# Editing a nanobody against RaiA

The starting design is a 120-residue nanobody with no reliably predicted position on its target, the bacterial ribosome-associated translation inhibitor RaiA. All structures and binding outcomes here come from computational prediction, not measurement.

Target sequence: MKLDDIDRVILVKSADVELGSALPQHVRESITRVARKYFGELTAASVYFSHEGPSIRSTFNVQMGSLKMISASSLAPDCYQAFDMALDKAAKQLRRKKRELRDTRPGRPNKLTIPFENPRI

Starting design: ELQLVESGGGLVQAGGSLTVSCAASGDISRILLMGWSRQAPGKERELVAEIFIGGFTIYADTVKGRFTISRDNAKNTLYLQMNSLKPEDTAMYYCAATTMGLGQTDYQHWGQGTQVTVSG

Structure prediction before any mutation:
């Protein structure tokens, strides 16, 4: 995935939901924040919205670096809530994966002795 | 400029299988989403399946479990494998693609279509 155009790795799509102009920006900012916090290397992301009765379902898929794709889905009264909940579920999966990788590395002390470097995005 | 050419349509018995293909050429480096839509006589065009640049797929409820969308990036070819075909699957099948990312993304590029006819 090319890094010279971040818009090429994030796709927002809907079946029957009007998204407006502000939601795609919210989606981009939120995904970027999560990517920077946990791994810093976004390979692909997609967000899908559809109606389910009076509610909105948001399905979020993300691939960070060489990790397997993480998927989450949530149902809420509006697109922002549905997406934010799905993103939170995916972020919890990413946090657990980051912890597992740190805990299994040979020769690593506990996390109190190795500070993280967080690149700016 | 992006061009899409479908092939592989034909006549098949109910319960049978068929694979349709879509060859992409031209400015293919910016494709973010590809998909298949279909239109039966007297009906509106409907989305059948989509595949996102990251490999995530979406299917219409009417085809889930029977159809599989896939993409061969080396050949720049999109496939739709259709199994357990029904007479209701009879339609003109169109390949589509978009090169845009954020926001609500409509398909911008369409092929000419390939006819699939299921006799039962």
């Amino acid at each position: 995935m090319k890094l010279d155009d971040i818009d090429r790795v994030i796709l927002v799509k809907s079946a029957d939901v009007e998204l407006g102009s502000a939601l795609p920006q919210h989606v981009r900012e939120s995904i970027t924040r999560v990517a920077r916090k946990y791994f810093g290397e976004l390979t692909a992301a997609s967000v899908y919205f559809s109606h389910e009765g009076p509610s909105i379902r948001s399905t979020f898929n993300v691939q960070m670096g060489s990790l397997k794709m993480i998927s989450a889905s949530s149902l809420a009264p509006d697109c922002y809530q549905a997406f934010d909940m799905a993103l939170d579920k995916a972020a919890k999966q990413l946090r657990r994966k980051k912890r597992e990788l740190r805990d299994t590395r040979p020769g690593r002390p506990n996390k109190l002795t190795i500070p993280f470097e967080n690149p700016r995005i | 400029e992006l061009q899409l050419v479908e092939s592989g349509g034909g006549l098949v018995q109910a319960g049978g299988s068929l694979t349709v293909s879509c060859a992409a050429s031209g400015d293919i480096s910016r494709i973010l989403l590809m998909g298949w839509s279909r239109q039966a006589p007297g009906k509106e065009r409907e989305l059948v399946a989509e595949i996102f640049i990251g490999g995530f797929t979406i299917y219409a409820d009417t085809v889930k479990g029977r159809f599989t969308i896939s993409r061969d990036n080396a050949k720049n070819t999109l496939y739709l494998q259709m199994n357990s075909l029904k007479p209701e699957d009879t339609a003109m099948y169109y390949c589509a693609a978009t090169t845009m990312g954020l926001g609500q993304t409509d398909y911008q590029h369409w092929g000419q279509g390939t006819q699939v006819t299921v006799s039962g």

Numbering runs sequentially along each chain, not by an antibody scheme. Each edit is made on the template, meaning the best nanobody so far.

## Trial 1: L33->D

L33->D, in CDR1, is predicted to diminish binding. A hydrophobic side chain gives way to a short, acidic one. Neither version settles reliably on RaiA, so contacts cannot explain the difference, and the template keeps L33.

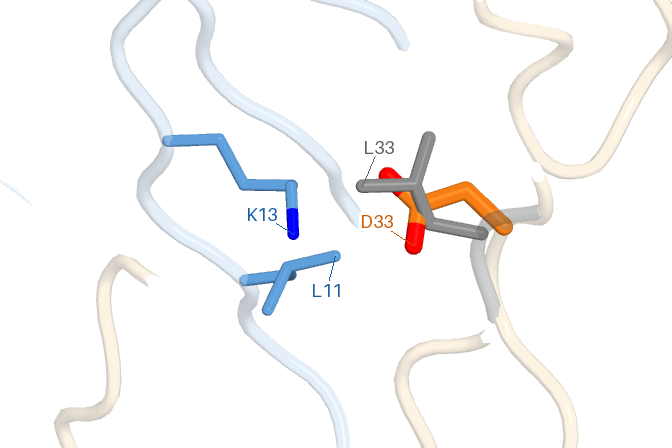
L33->D is shown with the old binder laid onto the new pose, the old side chain gray, the new one orange, and target L11 and K13 blue. Here and below, any dashes link polar atoms that lie close in one sampled model; the text counts only contacts that most of the models share.

## Trial 2: F52->I

Predicted binding diminishes with F52->I, in CDR2. Isoleucine is still hydrophobic but lacks the flat aromatic ring. The placement remains too uncertain to interpret, and F52 stays.

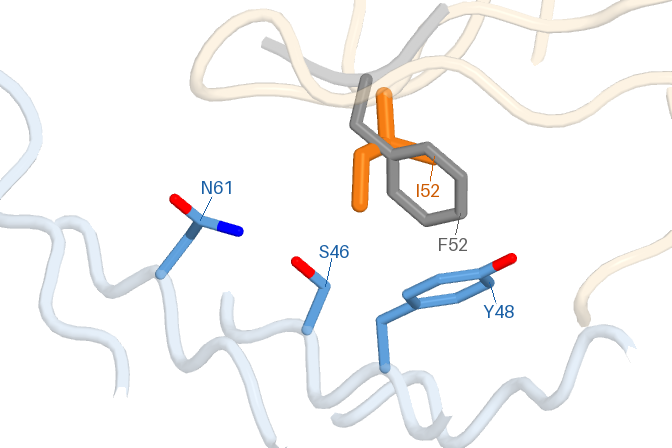
F52->I appears with target S46, Y48 and N61, the old binder laid onto the new pose.

## Trial 3: L33->V

L33->V is expected to diminish binding. Valine shortens this CDR1 side chain without adding charge, but again there is no dependable interface from which to read a cause. The starting design remains the template.

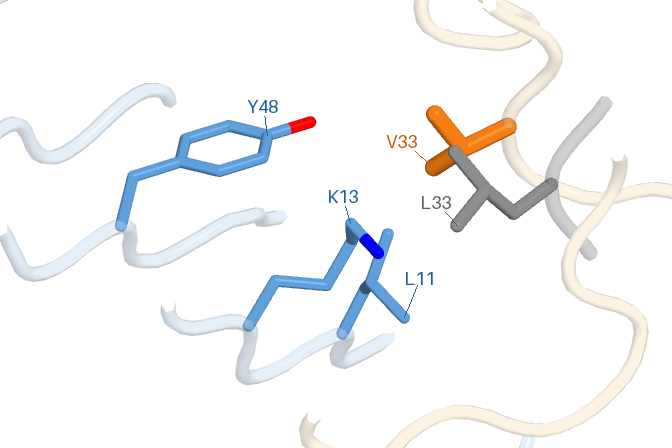
L33->V is shown with target L11, K13 and Y48.

## Trial 4: G54->T

G54->T, in CDR2, is predicted to boost binding greatly. With glycine, which has no side chain, the nanobody's position is unresolved. With threonine it takes a defined place: T54 rests against target A44, A45, S46 and N61 on the strands and M69 in a loop, and hydrogen-bonds to target S46.

Threonine offers both a methyl group and a hydroxyl, which plausibly suits this mix of nonpolar and polar residues. It may also stiffen CDR2. This variant becomes the template.

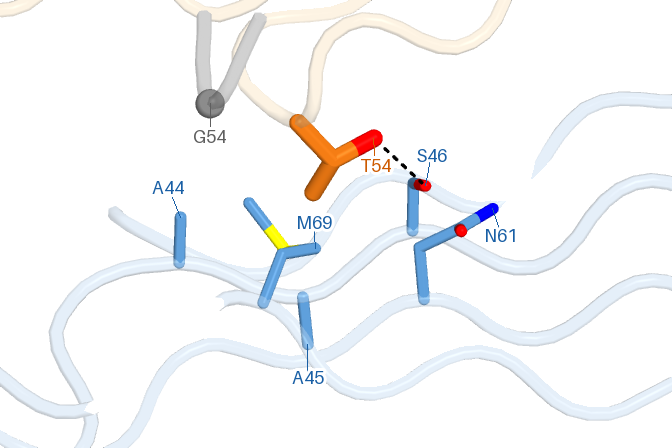
G54->T is shown with target A44, A45, S46, N61 and M69.

## Trial 5: T105->E

T105->E, in CDR3, sharply diminishes predicted binding. T105 lies against target K13, whereas glutamate only grazes target V12 and K13, forming no salt bridge despite the opposite charge. In CDR2, binder I53 also loses its packing with target A44, and binder T54 its packing with target S46. The longer, charged side chain may shift the whole nanobody. The template keeps T105.

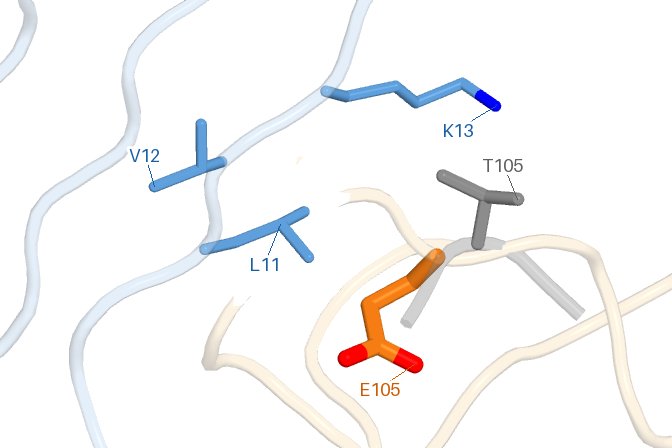
T105->E appears with target L11, V12 and K13.

## Trial 6: I58->T

A boost in binding is predicted for I58->T, in CDR2. Both side chains lean on target Y48, so the contacts do not explain the gain. One possibility is that the smaller, more polar threonine keeps the useful contact while exposing less hydrophobic surface to water. T58 joins T54 in the template.

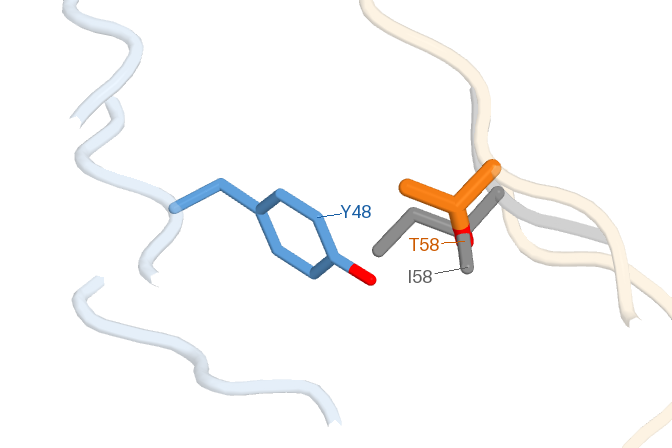
I58->T is shown with target Y48.

## Trial 7: L32->N

With L32->N, in CDR1, modelled binding diminishes steeply. Leucine sits against target R8 and V9, in a helix. Asparagine trades that packing for a hydrogen bond to the backbone of target R8, and binder I53 loses its contact with target A44. The new bond apparently cannot make up for the lost nonpolar contact, and L32 stays.

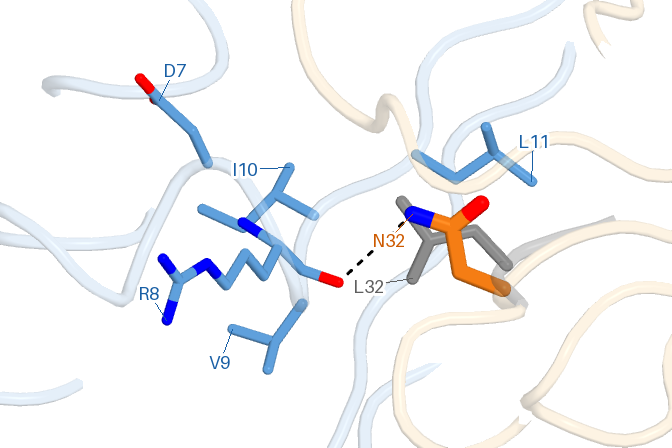
L32->N appears with target D7, R8, V9, I10 and L11.

## Trial 8: F52->A

F52->A is predicted to diminish binding greatly. In the template, this CDR2 ring spans target L11, K13, S46 and Y48, linking two strands. Alanine reaches only target Y48, probably leaving a gap in the middle of the interface. The template retains F52.

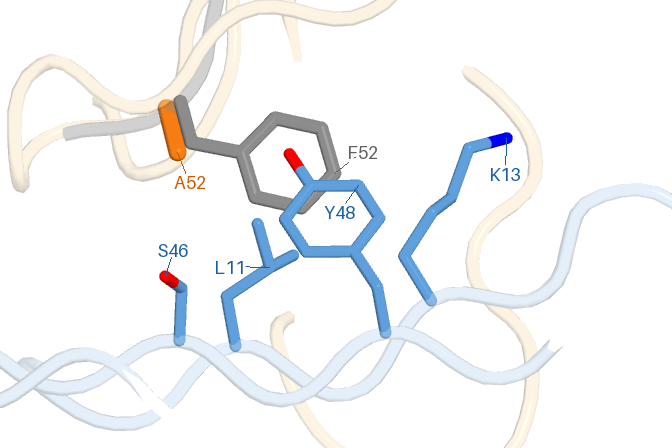
F52->A is shown with target L11, K13, S46 and Y48.

## Trial 9: T54->G

The reversion T54->G strongly diminishes computed binding. Threonine's packing and its hydrogen bond to target S46 disappear, and glycine merely brushes target M69. The backbone hydrogen bond between binder G101, in CDR3, and target V12 is also lost, suggesting that T54 helps seat more than its own loop. T54 stays.

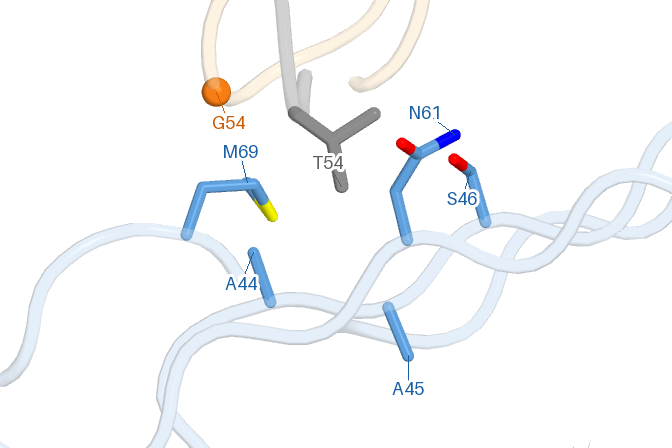
T54->G appears with target A44, A45, S46, N61 and M69.

## Trial 10: T54->A

Binding is expected to diminish greatly with T54->A. In place of threonine's close fit around target S46, there is no longer a dependable placement at all. Alanine restricts the backbone more than glycine does, but lacks threonine's hydroxyl and branch, so one or both of these likely matter. The template is unchanged.

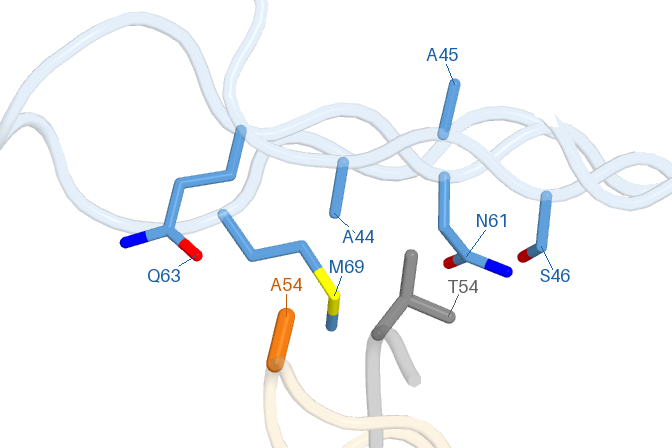
T54->A is shown with target A44, A45, S46, N61, Q63 and M69.

## Trial 11: L33->A

L33->A is predicted to boost binding. Leucine presses against target L11 and K13, while alanine hardly reaches either. The neighboring binder residue L32, however, gains contact with target L11, so trimming position 33 may let CDR1 settle more comfortably.

Aspartate and valine are also smaller than leucine, yet diminish predicted binding in the starting design. Those trials lack T54 and a defined interface, so the difference could lie in the side chain or in its context. A33 enters the template.

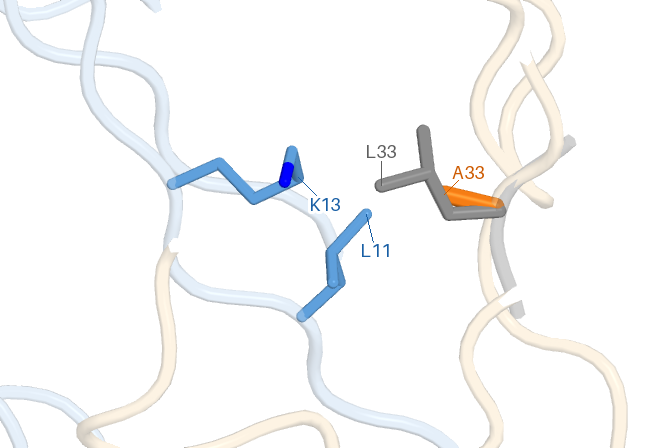
L33->A appears with target L11 and K13.

## Trial 12: F56->A

F56->A, in CDR2, severely diminishes modelled binding. The ring lies against target Y48 and T59, and without it the nanobody cannot be placed with confidence. A methyl group is probably too small to cover this part of the sheet. F56 is retained.

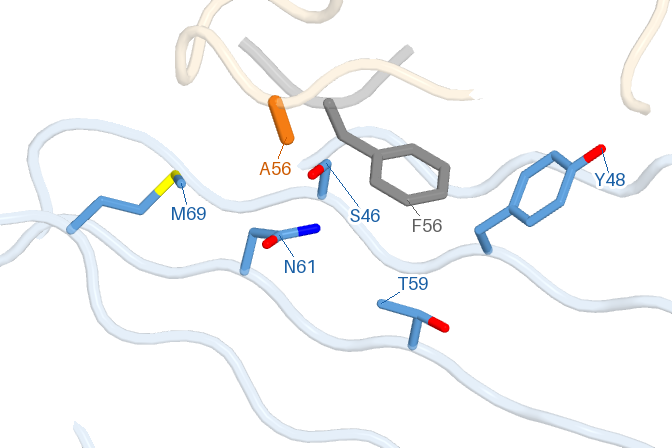
F56->A is shown with target S46, Y48, T59, N61 and M69.

## Trial 13: L32->F

Predicted binding diminishes sharply with L32->F. In the current template L32 fits against target V9 and L11, whereas the phenylalanine variant has no trustworthy position. Together with the asparagine result, this suggests that the site needs leucine's size and shape as well as its hydrophobicity. L32 stays.

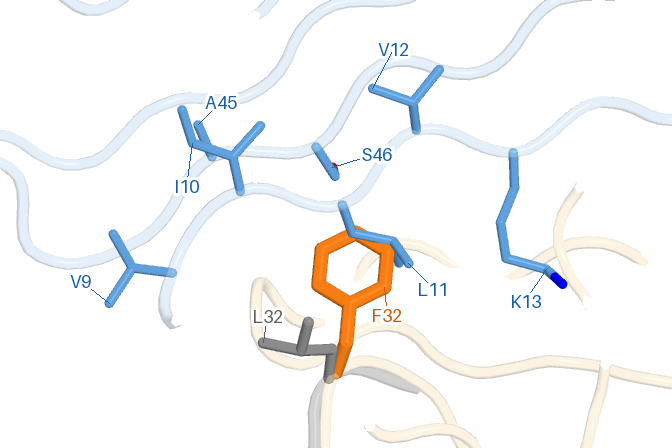
L32->F is laid onto the earlier design's pose, with target V9 through K13, A45 and S46.

## Trial 14: R30->K

R30->K, in CDR1, is predicted to leave binding essentially unchanged. R30 lies near target R8, another positive charge, while lysine makes no consistent contact with the target. The edit keeps the charge, and losing the close approach brings no clear benefit, so any repulsion may be weak. The template keeps R30.

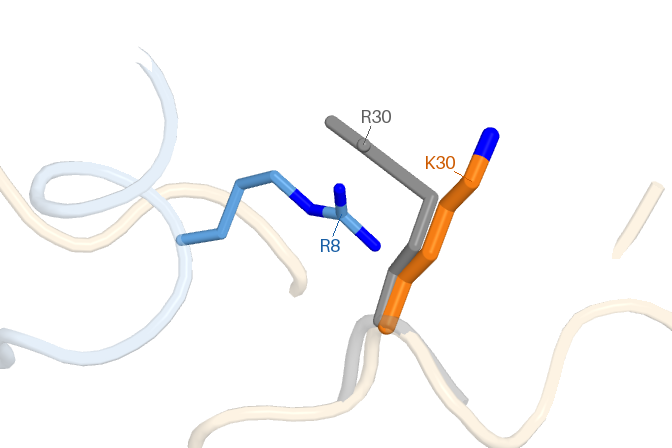
R30->K appears with target R8.

## Trial 15: T54->W

T54->W is expected to diminish binding greatly. Threonine's defined contacts around target S46 give way to an uncertain placement, probably because the bulky indole cannot fit there. Glycine, alanine and tryptophan all fall far short, pointing to a need for a particular size and polarity. T54 stays.

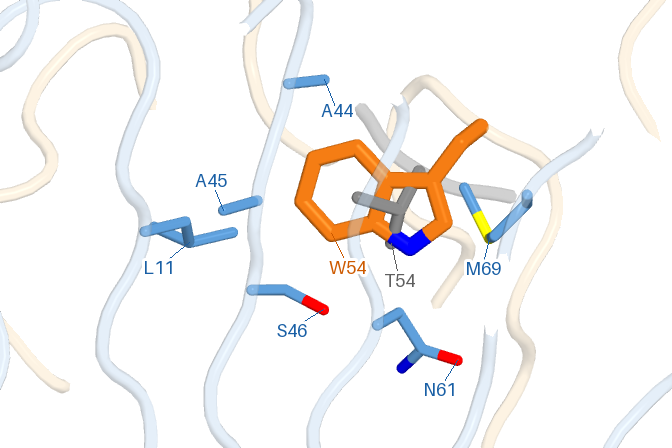
T54->W is shown with target L11, A44, A45, S46, N61 and M69.

## The final design: L33->A/G54->T/I58->T

The best design carries L33->A/G54->T/I58->T. Together these edits are predicted to boost binding greatly over the start, and the interface is modelled with confidence.

Final sequence: ELQLVESGGGLVQAGGSLTVSCAASGDISRILAMGWSRQAPGKERELVAEIFITGFTTYADTVKGRFTISRDNAKNTLYLQMNSLKPEDTAMYYCAATTMGLGQTDYQHWGQGTQVTVSG

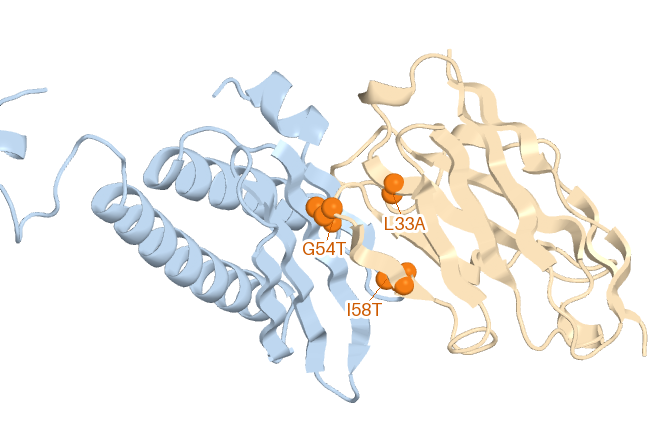
The whole final complex is shown with RaiA pale blue, the nanobody pale orange, and the side chains from L33->A/G54->T/I58->T as orange spheres.

## What RaiA wants from a binder

The predictions favor a nanobody that lays CDR2 across the target's strands. Binder position 54 does best with threonine, compact and able to hydrogen-bond to target S46. Aromatic rings are favored at binder positions 52 and 56, the first covering target L11, K13, S46 and Y48, the second target Y48 and T59. At binder position 58, threonine is preferred to isoleucine against target Y48.

In CDR1, the favored pairing is leucine at 32, against target V9 and L11, with a small alanine at 33. In CDR3, T105 is preferred to glutamate and makes a backbone hydrogen bond with target K13 in the final model. Other modelled contacts are untested by edits: binder E50 forms a salt bridge with target K13, binder Y107 rests on that same lysine, binder G101 pairs with the backbone of target V12, and binder L102 meets target I10 and R28.

The predictions argue against shrinking or greatly enlarging binder T54, removing the rings of F52 or F56, making L32 polar or aromatic, and placing glutamate at 105 simply because a target lysine is nearby.